# Fitting a nanobody to a cold-shock protein

How does a binder hold a surface with so little grease on it? This site on a cold-shock protein from Alphaproteobacteria consists of strands and glycine-rich loops, mostly offering polar groups that water already satisfies.

Target sequence: MTHYGKIHSYDTGKGSGMITPEKGGDALAFSKADLKGDAAEPKQGQRFGYETKQVSGAKPQATNLEPQKA

Starting nanobody: QVQLVESGGALVQPGGSLRLSCAASGFTFEDYFERWYRQAPGKEREWVAGMWSGDGDTSYEDSVKGRFTISRDDARNTVYLQMNSLKPEDTAVYYCNVGGRRSYWGQGTQVTVSS

Co-folded model of the target and the binder:
């Protein structure tokens, strides 16, 4: 199921970031591997579609991140 | 400490208008979503509208699109929900929610639409 949100932060050095869902909840973590294709490096405030993945013993994370057109 | 206080809920007739306010205090954060939710009796809380603080990008639940408008007054640190063409099914407790990394909830304000 596809959700939408805005990039909260991205750390180029670690290859990880946070995305804030538009429809509530805390920001979700993602890694560079979770970015679809060769998408450009995420920037704060950029709108992405994403899916959630459950990580055993941890909060859900975002995956299959795809930038959305303006 | 972050606090959100909703106000402006009232009893209005169908077709009427109402503006809700959400005053925020105790925080200045990076960019975040500002959101409105509502909960009718016996139903789960549902998302109504949202706005990204960084660029003002807005989104709405389909049933309120064209009738409700979310906006912000930066000087007052207050978020508004303008509700026009109100219907009985808009009756609910309306909640303000804001969040970047973590999210926070207000206590709610009651809106009743009845003839």
């Amino acid at each position: 199921m596809t959700h939408y949100g805005k990039i909260h932060s991205y750390d180029t050095g670690k290859g990880s970031g946070m995305i804030t869902p538009e429809k509530g909840g805390d920001a979700l973590a993602f890694s560079k591997a979770d970015l679809k294709g060769d998408a450009a490096e995420p920037k704060q405030g950029q709108r992405f579609g994403y899916e959630t993945k459950q990580v055993s013993g941890a909060k859900p994370q975002a995956t299959n991140l795809e930038p959305q057109k303006a | 400490q972050v606090q959100l206080v909703e106000s402006g809920g009232a009893l209005v007739q169908p077709g009427g208008s109402l503006r809700l306010s959400c005053a925020a205090s105790g925080f200045t954060f990076e960019d975040y979503f500002e959101r409105w939710y509502r909960q009718a009796p016996g139903k789960e809380r549902e998302w109504v509208a949202g706005m990204w603080s960084g660029d003002g990008d807005t989104s709405y639940e389909d049933s309120v699109k064209g009738r409700f408008t979310i906006s912000r007054d930066d000087a007052r640190n207050t978020v508004y929900l303008q509700m026009n063409s109100l219907k009985p099914e808009d009756t609910a407790v309306y909640y303000c929610n804001v969040g970047g990394r973590r999210s926070y909830w207000g206590q709610g304000t009651q809106v009743t639409v009845s003839s």

All structures and binding outcomes here are computed, not measured. Numbering runs sequentially along each chain, and residues belong to the binder unless marked as the target's. Each candidate is built from, and compared with, the best design so far.

## G99H/G100S/S103H

Could these CDR3 substitutions cost the binder some grip?

Prediction: Yes, it loosens greatly.

Originally, G99 grazes target T20, while the backbones of G100 and S103 hydrogen-bond to target T20 and D26. The candidate has no reliable placement. Larger side chains may disturb this close approach, but none can be blamed individually.

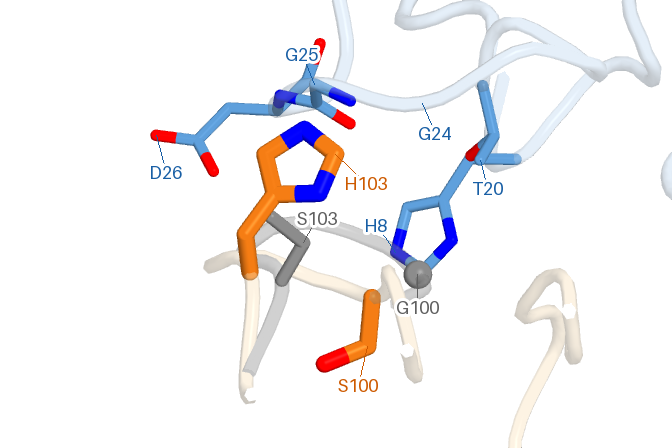
S103H and G100S overlaid on the earlier pose near target T20 and D26, with old side chains gray, new ones orange and target residues blue. Here and below, any dashes link polar atoms that lie close in one sampled model; the text goes by what most predictions agree on, which may be fewer bonds.

## G99V

Does binding go down with G99V alone?

Prediction: Yes, steeply.

Valine adds a branched side chain beside target T20 and restricts the backbone. No convincing complex emerges, suggesting that the starting design accommodates this poorly.

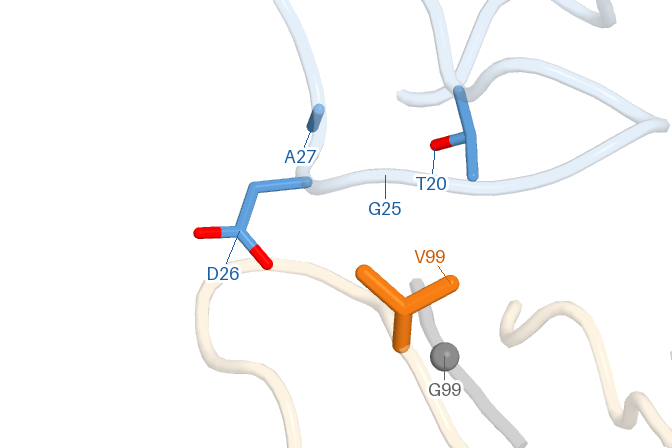
G99V beside target T20, G25, D26 and A27.

## R35G/D57L/R102D

Is this candidate, altered in every CDR, worth synthesizing for tighter binding?

Prediction: No, it probably binds far worse.

R35 hydrogen-bonds to the backbone of target P21 and E22, D57 forms a salt bridge with target K6, and R102 rests against target D26. The new pose is uncertain, but losing polar partners and putting two acids together could both hurt.

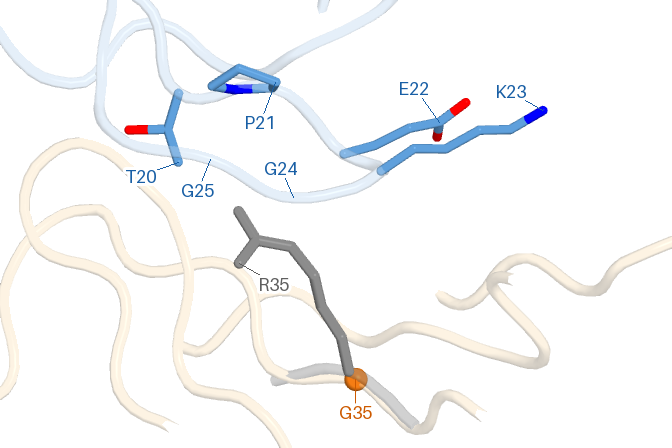
R35G overlaid on the earlier pose, along target T20 through G25.

## R35L

Could R35L in CDR1 loosen the grip?

Prediction: Yes, it loosens.

Leucine's side chain cannot donate arginine's hydrogen bonds to the target backbone. That plausibly explains the loss, though there is no dependable pose to inspect.

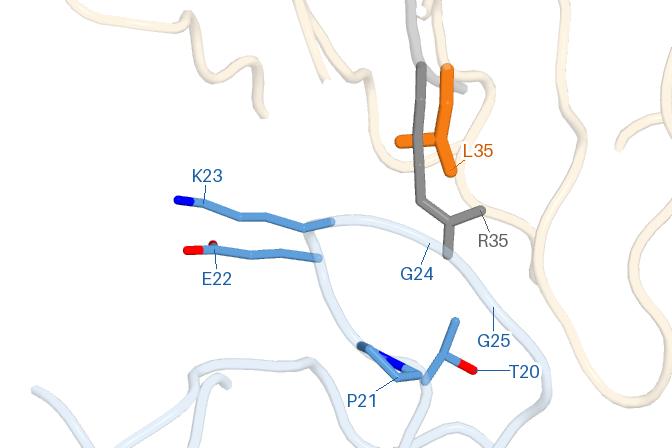
R35L beside target T20 through G25.

## G99E

Does binding fall after G99E in CDR3?

Prediction: Yes, a long way.

Glutamate brings bulk and charge where glycine only skims target T20. With the binding geometry unresolved, the contacts cannot say which matters.

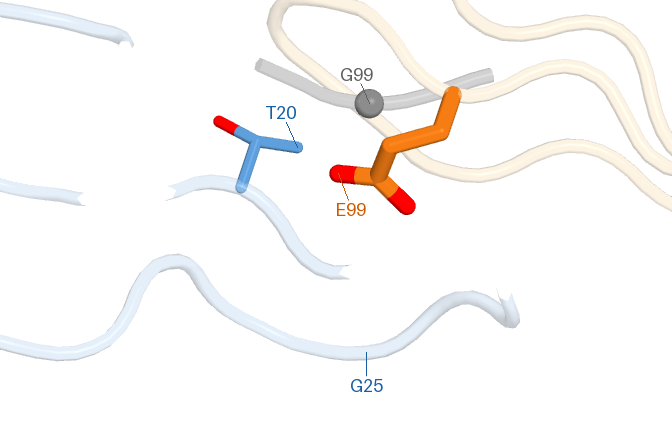
G99E near target T20 and G25.

## D31F/F33L/R101L

Is this combination of CDR1 and CDR3 substitutions worth making?

Prediction: Yes, it likely binds better, and it becomes the best design so far.

D31 hardly reaches target H8 and Q44, whereas F31 lies against target K6, I7, H8, Q44 and G45. The smaller L33 keeps only target E22 from phenylalanine's broad footprint, while W52 picks up target G5 and E22 and leaves G45. L101 preserves the backbone hydrogen bond with target A27 and the contact with H8, and adds target M18.

Better nonpolar coverage of the strands may explain the gain, but the substitutions arrive together and share the credit.

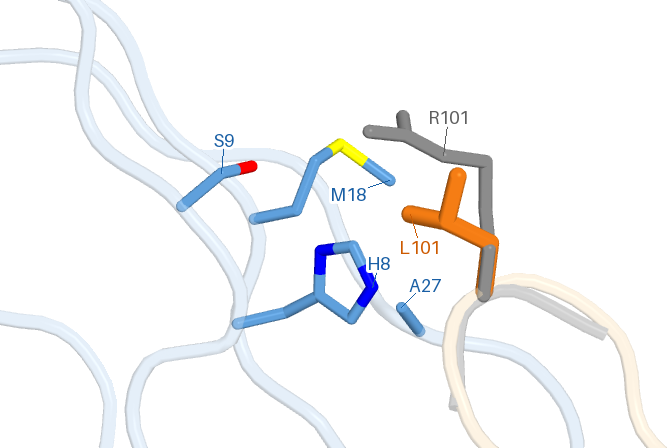
R101L among target H8, S9, M18 and A27.

## F31I

Could F31I in CDR1 cost this new design some grip?

Prediction: Yes, the hold weakens.

Isoleucine makes no lasting target contact, abandoning the patch around target H8 and Q44. R35 also loses its hydrogen bond to target E22. Hydrophobicity alone seems insufficient: the ring's reach and flat face probably matter.

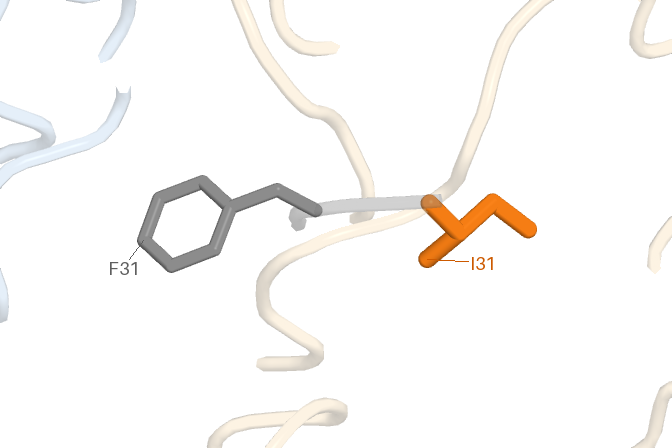
F31I with the old binder overlaid on the new pose, and no target residue near enough to draw.

## R35Q/W52Q/D55E

Does binding drop after these CDR1 and CDR2 substitutions?

Prediction: Yes, sharply.

Beforehand, R35 hydrogen-bonds to the backbone of target P21, E22, G24 and G25, W52 covers the neighboring strands, and D55 pairs with target K6. The candidate finds no clear placement. Glutamate keeps the charge, but the glutamines sacrifice arginine's reach and tryptophan's surface, either of which could matter.

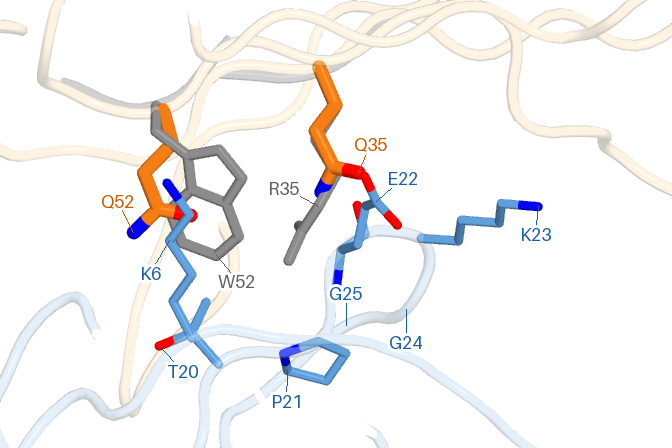
W52Q and R35Q overlaid on the earlier pose near target K6 and T20 through G25.

## W52Q

Is W52Q alone worth synthesizing?

Prediction: No, expect much weaker binding.

This CDR2 tryptophan spans target G5, K6, T20 and E22, and replacing it is enough to leave the pose uncertain. Even polar residues have carbon-rich stretches, which a broad ring probably covers better than glutamine can.

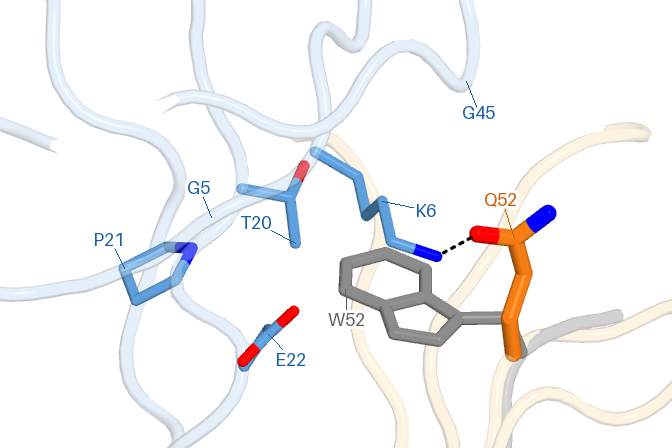
W52Q near target G5, K6, T20 and E22.

## D57Y/L101R/R102K

Could these CDR2 and CDR3 substitutions weaken the hold?

Prediction: Yes, it slackens.

Y57 touches target K6 and hydrogen-bonds to target R47, but gives up the salt bridge. R101 retains leucine's contacts, and K102, like the arginine it replaces, only brushes target D26. Meanwhile F31 loses target I7, H8 and G45, so the costs may extend beyond the edited positions.

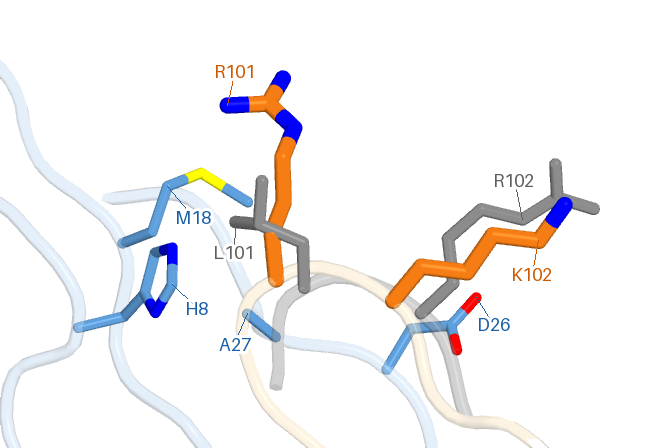
L101R and R102K near target H8, M18, D26 and A27.

## S103N

Does binding decline with S103N in CDR3?

Prediction: Yes, severely.

Asparagine keeps serine's contact with target G25 and its hydrogen bonds to target D26. Elsewhere, W52 loses target G5 and E22. The binder may shift, but the local contacts do not explain so large a loss.

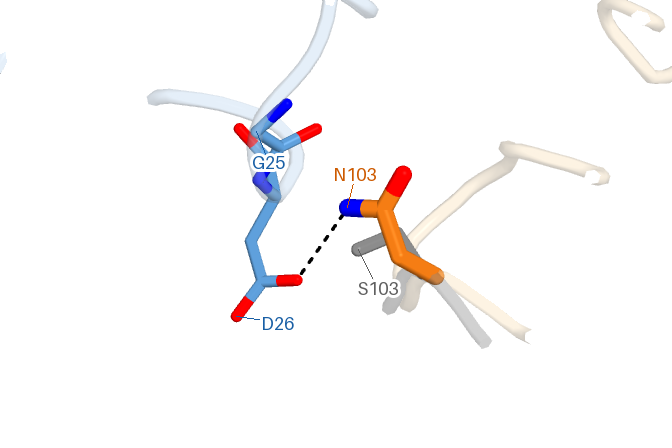
S103N beside target G25 and D26.

## L101E

Is L101E in CDR3 worth making for tighter binding?

Prediction: No, it likely binds much worse.

The backbone hydrogen bond with target A27 survives, but contact with target H8 and M18 disappears, and W52 loses target E22. A carboxylate, which prefers water, seems poorly suited to covering a histidine ring and a methionine.

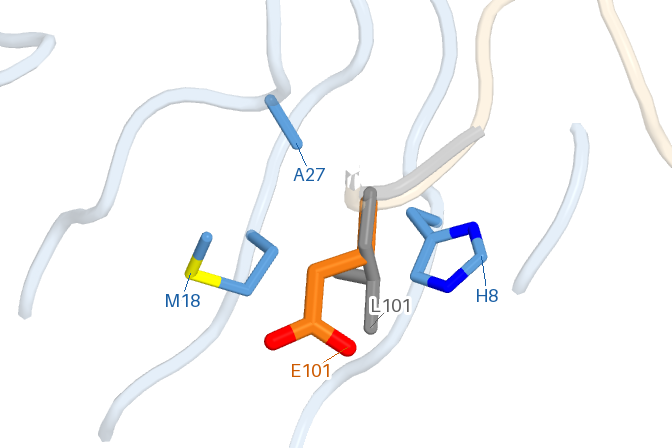
L101E near target H8, M18 and A27.

## D57W

Could D57W in CDR2 cost some grip?

Prediction: Yes, the grip loosens.

Tryptophan leans on target K6, E22 and R47 but cannot form aspartate's salt bridge. F31 again loses target I7, H8 and G45, as in the candidate containing Y57. A large ring here may both remove a useful charge and displace CDR1.

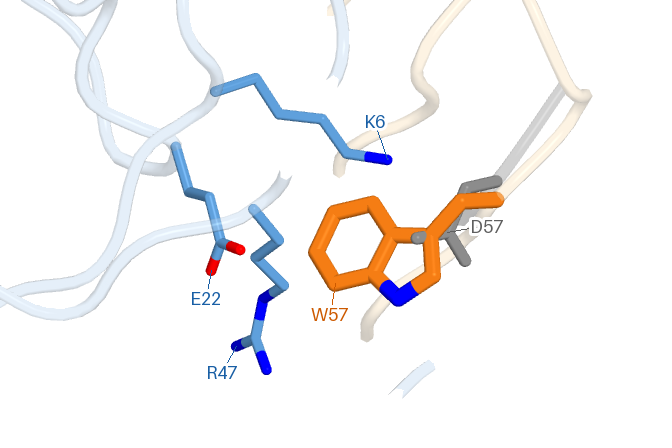
D57W among target K6, E22 and R47.

## G99V on the D31F/F33L/R101L design

Does binding go down with G99V in this background?

Prediction: No, it goes up, and the substitution is kept.

V99 settles against target T20, which glycine scarcely reaches, although R35 loses its bond to target E22 and S103 its contact with target G25. The same substitution is strongly unfavorable in the starting design. Perhaps replacing F33, which also touched target T20, frees room for valine, but no candidate isolates that effect.

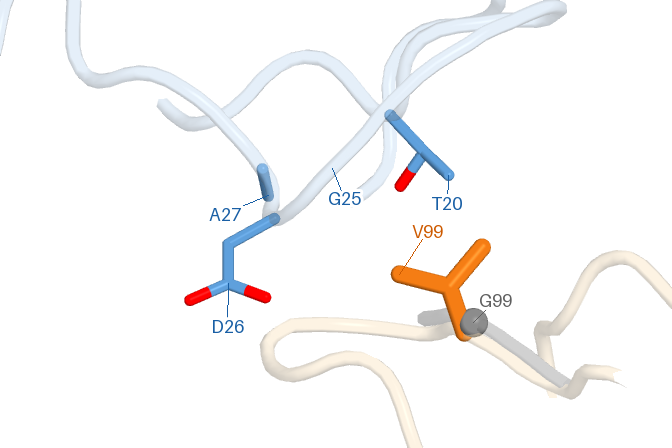
G99V beside target T20, G25, D26 and A27.

## L33P/S59R/L101I

Is this candidate, changed in all three CDRs, worth synthesizing?

Prediction: No, binding looks far weaker.

L33 touches target E22, S59 hydrogen-bonds to it, and L101 covers target H8 and M18. Proline constrains the backbone, arginine needs more room than serine, and isoleucine branches earlier than leucine. Without a trustworthy pose, any of them could be responsible.

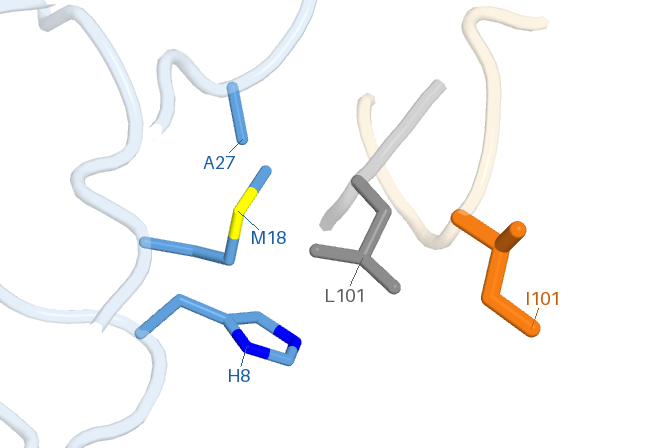
L101I overlaid on the earlier pose near target H8, M18 and A27.

## F31E/L101F/S103D

Could these CDR1 and CDR3 substitutions loosen the grip?

Prediction: Yes, drastically.

E31 removes the ring lying against target I7 and H8, F101 adds bulk where leucine meets target M18, and D103 puts an acid where serine bonds to target D26. Lost packing, crowding and repulsion are all plausible, since the complex is unresolved.

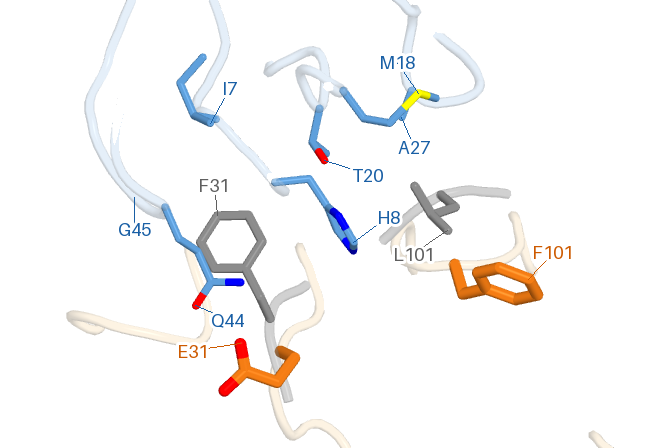
F31E and L101F overlaid on the earlier pose near target I7, H8, M18 and Q44.

## What this target wants

The best design overall carries D31F/F33L/G99V/R101L. It is predicted to bind far better than the start, with moderate confidence in the modelled interface.

Final sequence: QVQLVESGGALVQPGGSLRLSCAASGFTFEFYLERWYRQAPGKEREWVAGMWSGDGDTSYEDSVKGRFTISRDDARNTVYLQMNSLKPEDTAVYYCNVVGLRSYWGQGTQVTVSS

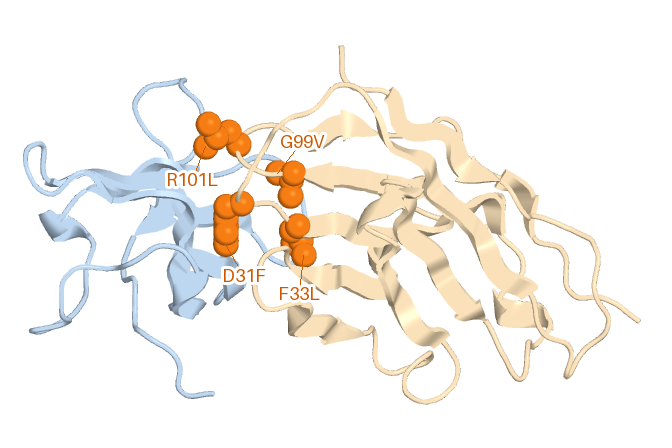
The final complex, with the target pale blue, the binder pale orange and substituted side chains as orange spheres.

The predictions favor nonpolar cover over the target's strands: an aromatic F31 against target I7, H8, Q44 and G45, a broad W52 across target K6, T20 and E22, and L101 on target H8 and M18. V99 helps at target T20 once F31, L33 and L101 are present.

Around that cover, the favored design keeps its polar partners. R35 and framework Y37 hydrogen-bond to the target's loop backbone, D55 and D57 pair with target K6, and S59 bonds to target E22. The backbone of G100, L101 and S103 secures CDR3 to target T20, A27 and D26.

The predictions argue against removing the rings at binder positions 31 and 52, shortening R35, trading D57 for an aromatic, putting an acid at 101 or enlarging S103. They also suggest revisiting a rejected substitution once its neighbors change.